# A nanobody against the strands of YqfC

The target was sporulation protein YqfC from Ferroacidibacillus organovorans, or possibly one domain of it: MRRTWRERTERFAGDVLQIPKDTLSRLPRVTLIKDMQAVVENYTGIRSYGSQEICIAFVDQELVLQGEGMEIRSIYPEEIVIEGRILATAWRN

The starting binder was a nanobody of 115 residues: QVQLQESGGGLVQPGGSLRLSCAASGSISSFNRIGWYRQPPGKQREWVATILSNGIILYADSVKGRFAISRDNAKNTVYLQMNDLKPEDTAVYYCNAGRGSDNSWGQGTQVTVSS

Here is the predicted structure of the unmutated complex.
Amino acid sequence: MRRTWRERTERFAGDVLQIPKDTLSRLPRVTLIKDMQAVVENYTGIRSYGSQEICIAFVDQELVLQGEGMEIRSIYPEEIVIEGRILATAWRN
Amino acid sequence: QVQLQESGGGLVQPGGSLRLSCAASGSISSFNRIGWYRQPPGKQREWVATILSNGIILYADSVKGRFAISRDNAKNTVYLQMNDLKPEDTAVYYCNAGRGSDNSWGQGTQVTVSS
Repeated sequence: MRRTWRERTERFAGDVLQIPKDTLSRLPRVTLIKDMQAVVENYTGIRSYGSQEICIAFVDQELVLQGEGMEIRSIYPEEIVIEGRILATAWRN
Repeated sequence: QVQLQESGGGLVQPGGSLRLSCAASGSISSFNRIGWYRQPPGKQREWVATILSNGIILYADSVKGRFAISRDNAKNTVYLQMNDLKPEDTAVYYCNAGRGSDNSWGQGTQVTVSS
């Protein structure tokens, strides 16, 4: 399931945006379903965790999720799934 | 490369307890995350619990209140205390440790909960 989603995303982006597939598989990636779910891929760590703010580390950046009642639903080596009310996302170096 | 070895699995009756151990061949303090996963018969591997380098501990909903993850840095070992075991907890349990994009899996230990 997760491998299939990654493979589809990589092929679609590579074909449409003309970005090499190997590059896309290593990039930080956040997939949002409205304000309800975030799937975070290619992370290196979880910097902080709370119901109103979650900070996810990447190689050269971090992702800040702000919201209400947020929870990490699963942690896999390839991805983190976050659910709750996600109000904002921001990248910082 | 760090090698991980799980132990402590076995056969237990519903309501019983087991403690799993994951021994690492190197320092566990160098990992960003160490976690437990399980693969029930005929199903995909699923997340159980994670301990982060900063001490944050997270559990899957199905095990909250029944399982407790801990670590002993001096022994390079991570534990999973499993209480109030249920038949649906039957699975091969795996340890995974990661630093950045690199990670290592153990070979697994069988837990069987049956009356």

The site lay mainly on the target's strands T44 to Y49 and E71 to Y76, with the loop residues Y43 and P77 alongside. Numbering is sequential along each chain, with no antibody scheme applied. The nanobody's framework met the second strand through Y37, W47 and D61, while its CDR2 lay against target I46 to Y49 and I75.

Nothing here was measured: all structures and binding effects are computational predictions. Each step made substitutions in the template, the best design up to that point, and was compared with it.

## CDR1 and neighboring contacts

Step 1 was T50P/N103S. The binder's T50, in CDR2, had rested against target I75, and N103, in CDR3, against target P77. The calculation strongly disfavored the pair, and the template stayed unchanged. No reliable pose emerged. Proline lacks a backbone amide hydrogen and fits poorly in most strands, which made it a suspect, but this step could not separate the two substitutions.

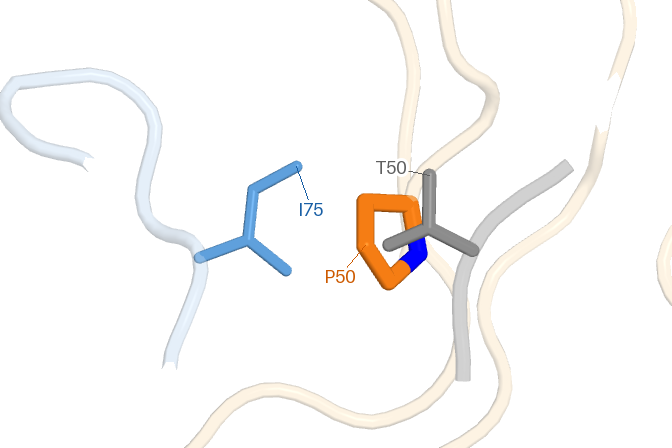
T50P beside target I75, with the old side chain in gray, the new one in orange and target residues in blue. Only one of the repeated predictions is pictured each time, with dashes for its possible hydrogen bonds; the discussion ignores those that don't recur across predictions.

Step 2, N32R, replaced a CDR1 asparagine that only grazed target T44. It was computed to be unfavorable. The arginine formed a salt bridge with target E71, but the nanobody sat in a different pose. That attractive charge pair apparently did not make up for leaving the original arrangement.

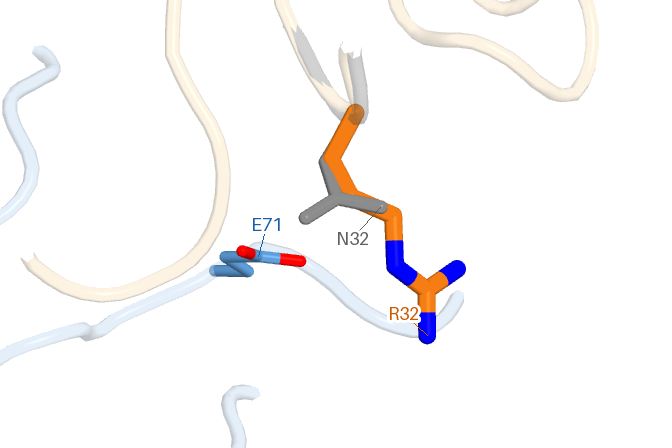
N32R and target E71, with the old binder laid onto the new pose.

In step 3, R33V/N103I, the binder's R33 in CDR1 had been lying against target Y43, and N103 against target P77. This pair was disfavored by the calculation. Both hydrophobic replacements kept those partners. Elsewhere, binder N32 settled against target T44 and binder N54 bonded to the backbone of target I46, but binder W47 lost its backbone hydrogen bond to target Y76. That loss may have mattered, though neither substitution could be blamed individually.

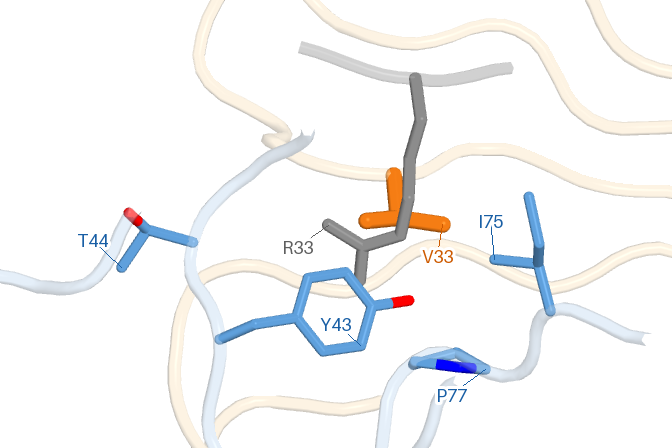
R33V with target Y43, T44, I75 and P77.

Step 4 tried N32D at the asparagine that brushed target T44. The calculation favored it, and it entered the template. The aspartate touched T44 just as lightly, so the contacts did not explain the gain.

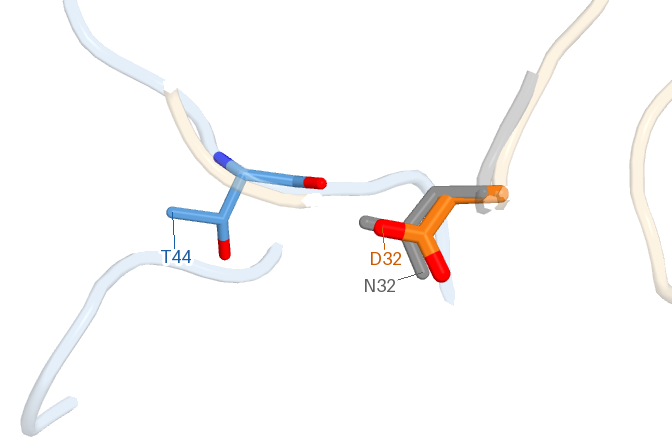
N32D beside target T44.

Step 5 was R33K. In this template, the arginine lay against target Y43 and hydrogen-bonded to the backbone of target T44. The substitution was computed to be unfavorable. Lysine retained Y43 and reached target P77, as did binder N96, but the bond to T44 disappeared. Positive charge alone was evidently insufficient; arginine's flat guanidinium group, with its several hydrogen-bond donors, probably suited this spot better.

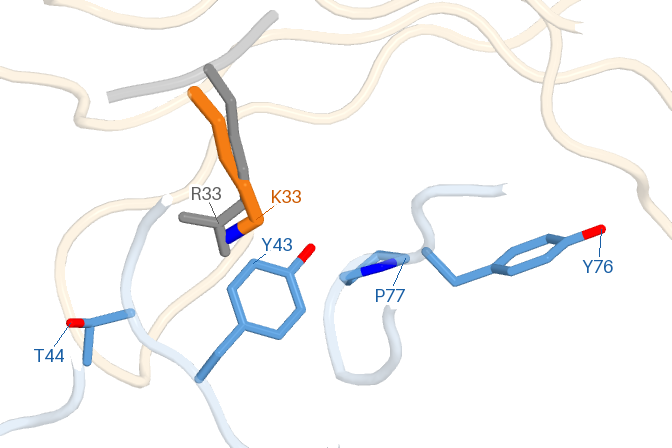
R33K with target Y43, T44, Y76 and P77.

## The surface around target I75 and the edge at Y43

Step 6 combined L58I/G100T. The binder's L58, in CDR2, touched target Y49, I72 and I75, while G100, in CDR3, barely reached target Y43 and T44. The pair was favored by the calculation, and both were carried forward. Isoleucine kept the leucine's partners, and threonine lay against Y43 and hydrogen-bonded to its backbone. Target P77 also traded contact with binder Y37 for contact with binder R33. Either the new bond or a better hydrophobic fit could have accounted for the gain.

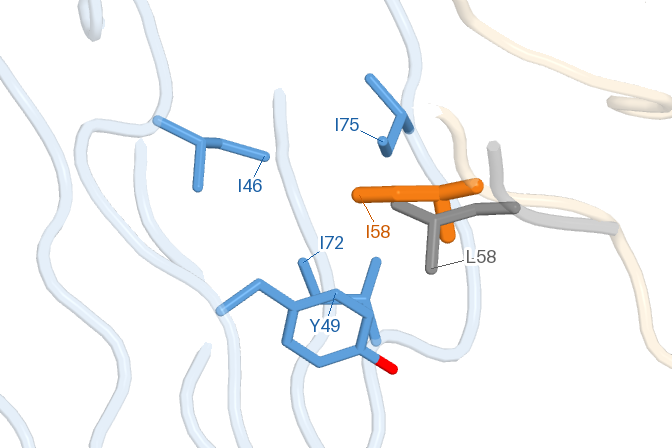
L58I among target I46, Y49, I72 and I75.

Step 7, R33S/I58L, replaced the arginine that now touched target Y43 and P77 and hydrogen-bonded to Y43, along with the isoleucine against target Y49, I72 and I75. The result was computed to be highly unfavorable, and the nanobody could not be placed with confidence. Leucine at 58 had supported a pose before, so shortening R33 was the likelier cause, although it was not tested alone.

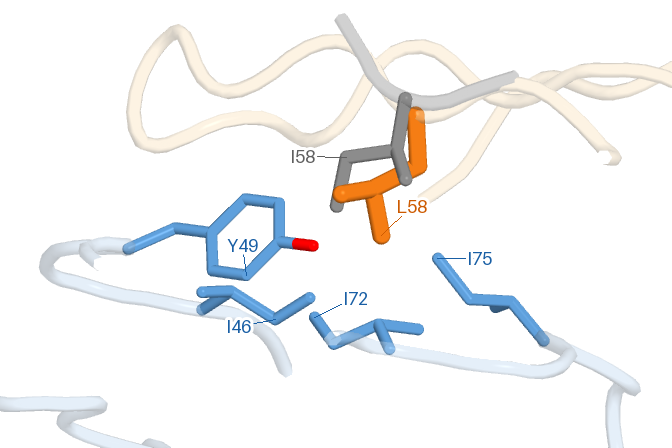
I58L with target I46, Y49, I72 and I75, the variant laid onto the earlier design's pose.

For step 8, N103W, the starting point was the binder's asparagine against target P77. The calculation disfavored this by a wide margin. Tryptophan still touched P77, but binder T100 lost its bond to the backbone of target Y43. Aromatic rings often stack well on proline; here the bulk may have disturbed CDR3 without finding any new partner.

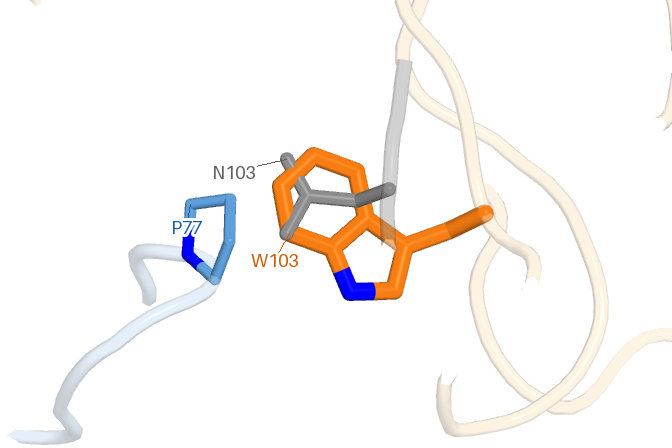
N103W beside target P77.

Step 9, T100G, removed the threonine that lay against target Y43 and bonded to its backbone. The calculation was essentially indifferent, and the template kept T100. Glycine made only glancing contact with target Y43 and T44. Meanwhile, binder R33 left target P77 and bonded to the backbone of T44, binder Y37 regained P77, and binder N54 bonded to the backbone of target R47.

Since the threonine was dispensable, the gain in step 6 probably came from L58I. Isoleucine branches closer to the backbone than leucine and may have fitted the same neighbors more snugly.

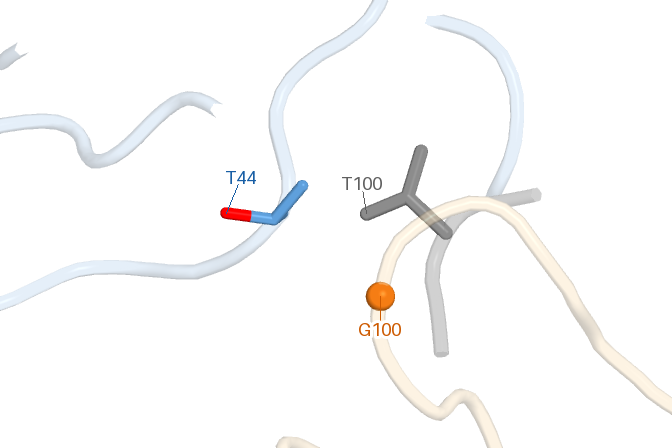
T100G and target T44, with the old binder laid onto the new pose.

Step 10 made T50P alone, at the threonine resting on target I75. It was strongly disfavored by the calculation, with no dependable pose. Proline was therefore enough to produce the kind of result seen in step 1, plausibly by distorting the binder strand leading into the CDR2 loop.

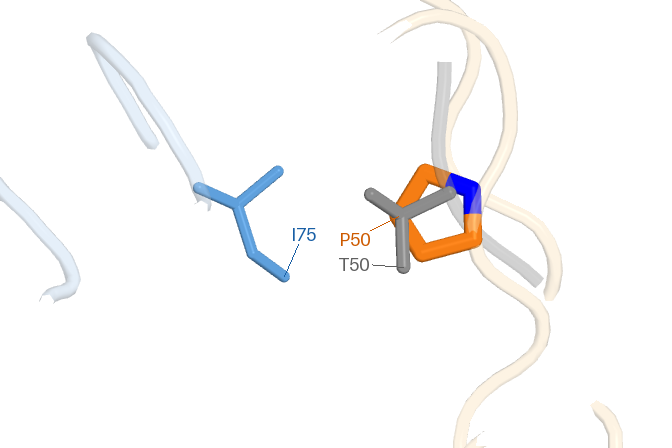
T50P beside target I75.

In step 11, T50V/T100W, the binder gave up the threonine against target I75 and the one that touched and bonded to target Y43. Together these were computed to be very unfavorable. Valine kept I75, while tryptophan spread over target Y43, T44 and G45 and bonded to the backbone of T44. Binder I58, however, lost contact with I75. The wider contact at the edge may have come at the expense of central packing, though either substitution could have been responsible.

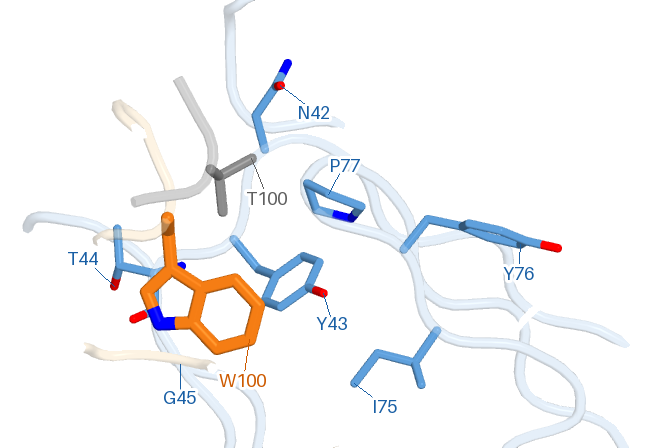
T100W with target N42 to G45 and I75 to P77.

## CDR2 along the target's T44 to Y49 strand

Step 12 was D32N/L52F. The binder's D32 was by then resting against target T44, and L52, in CDR2, touched target I46. This combination was computed to be favorable and became the template. The restored asparagine barely met T44, but phenylalanine reached target G45 and I75 as well as I46. The gain came although binder R33 lost target P77 and binder T100 lost its bond to target Y43. A likely reason was that the ring bridged both strands, using the room left by glycine's lack of a side chain.

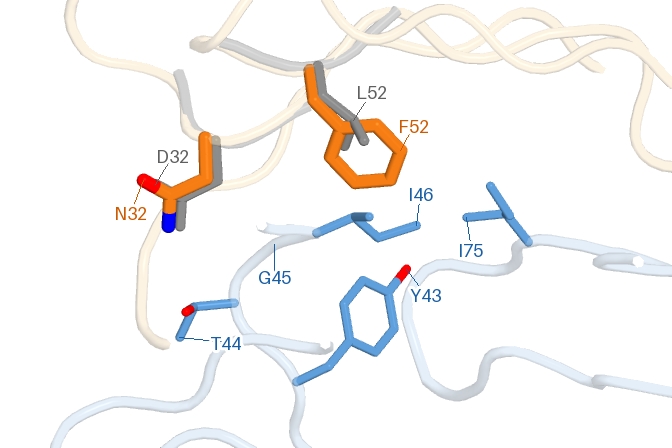
L52F and D32N with target Y43 to I46 and I75.

Step 13, N54M/I56N, altered two CDR2 residues: N54 had bonded to the backbone of target I46, and I56 had rested on target I46 and S48. The calculation heavily disfavored the pair. Methionine lay against target R47, and the new N56 took up a bond to the I46 backbone. Binder R33 gained contact with target P77, and binder I58 with I46. Swapping the polar and hydrophobic roles seemed to suit this strand poorly.

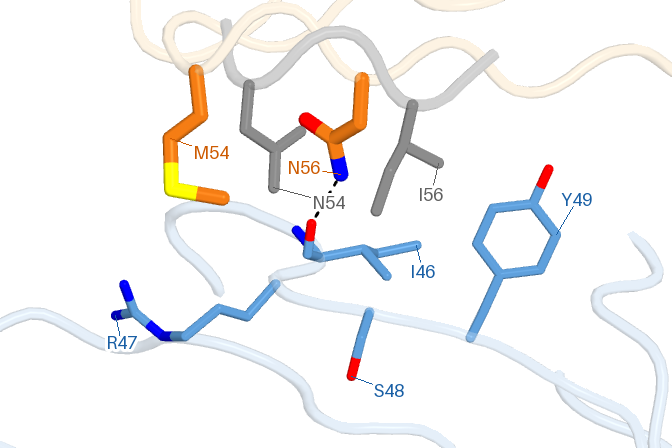
I56N and N54M along target I46 to Y49.

Step 14 made F52L, replacing the ring that spanned target G45, I46 and I75. This was computed to be unfavorable. Leucine reached only I46, and binder I56 lost its own contact with that residue; a bond from binder N54 to the backbone of target R47 did not compensate. This single reversal supported phenylalanine as the useful part of step 12.

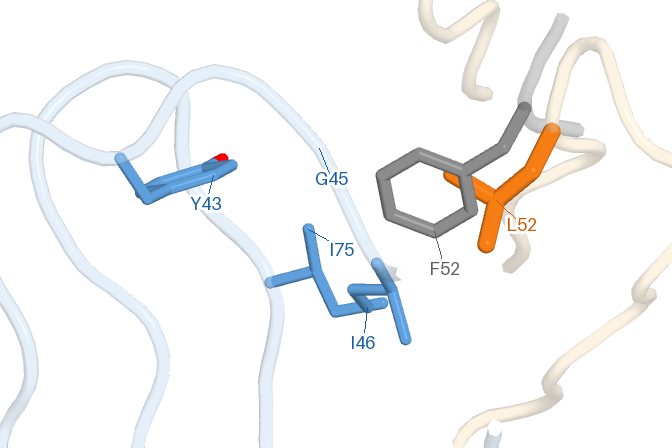
F52L with target Y43, G45, I46 and I75.

Step 15 took I56N by itself, at the isoleucine against target I46 and S48. The calculation disfavored it. Asparagine bonded to the backbones of target I46 and R47 and touched target Y49, while binder I57 gained a backbone bond to Y49. Polar groups must shed water to form such bonds, so these may have been worth less than the lost hydrophobic packing. The larger penalty in step 13 suggested that N54M had added a cost of its own.

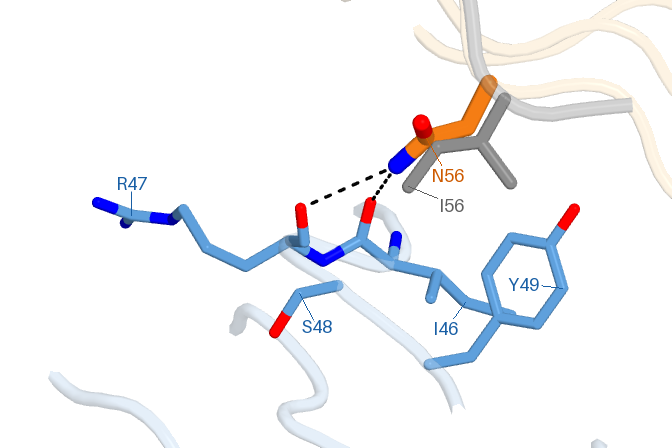
I56N along target I46 to Y49.

## CDR1 and CDR2 together

Step 16 was R33L/I58T. The binder's arginine had touched and hydrogen-bonded to target Y43, and its isoleucine had met target Y49, I72 and I75. The pair was computed to be strongly unfavorable. The pose changed, leaving leucine against target G45 and threonine without a stable partner. Losing a polar anchor and a hydrophobic one together probably let the nanobody shift.

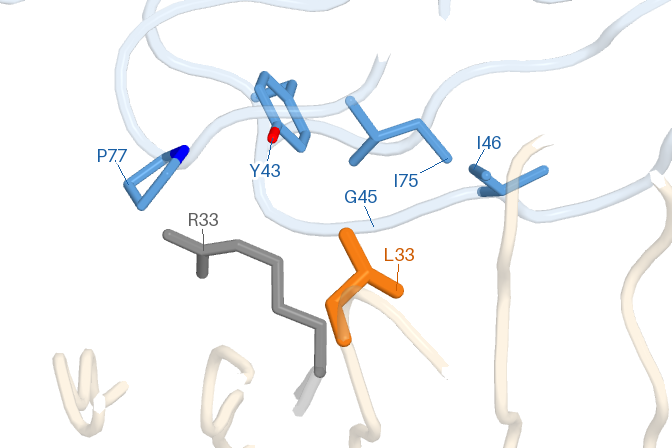
R33L with target Y43, G45, I46, I75 and P77.

Step 17, N32S/N54Y, replaced the binder asparagine grazing target T44 and the one bonded to the backbone of target I46. These were sharply disfavored by the calculation. Serine bonded to the T44 backbone, and tyrosine lay against target R47 and hydrogen-bonded to it, but binder R33 lost its bond to target Y43. As in step 13, a larger residue at 54 met R47 in place of the I46 backbone, perhaps a poor trade, though neither step isolated it.

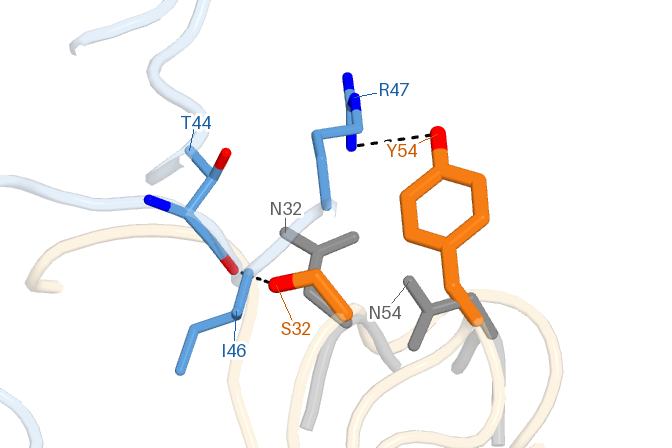
N54Y and N32S with target T44, I46 and R47.

## What the target wanted

The best design was the template from step 12, which carried L52F/L58I/G100T and was strongly favored over the start by the calculation.

Its sequence was: QVQLQESGGGLVQPGGSLRLSCAASGSISSFNRIGWYRQPPGKQREWVATIFSNGIIIYADSVKGRFAISRDNAKNTVYLQMNDLKPEDTAVYYCNAGRTSDNSWGQGTQVTVSS

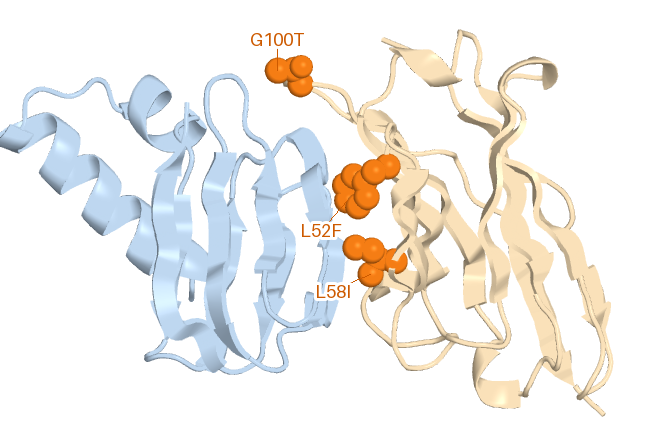
The final complex, with the target in pale blue, the binder in pale orange and side chains that differ from the start as orange spheres.

In this confidently predicted interface, the binder's framework still held the second strand. Binder Y37 bonded to the backbone of target I75, W47 covered target R73 to Y76, D61 formed a salt bridge with target R73 despite the like-charged E71 nearby, and W105 lay against target P77. These positions were never varied.

The predictions favored hydrophobic packing around target I46 and I75: an aromatic ring at binder position 52 to span the strands, and isoleucines at 56 and 58. Around that core, they favored arginine at 33 against target Y43 and, less certainly, asparagine at 54 for the target's backbone. Position 100 accepted glycine or threonine, while aspartate at 32 was favored once for reasons that remained unclear.

The predictions argued against proline at binder position 50, tryptophan at 103, arginine at 32 and even lysine at 33. They also argued against trading hydrophobic packing at 56 for extra hydrogen bonds. New contacts at the edges were seldom favored when the established pose or central packing gave way.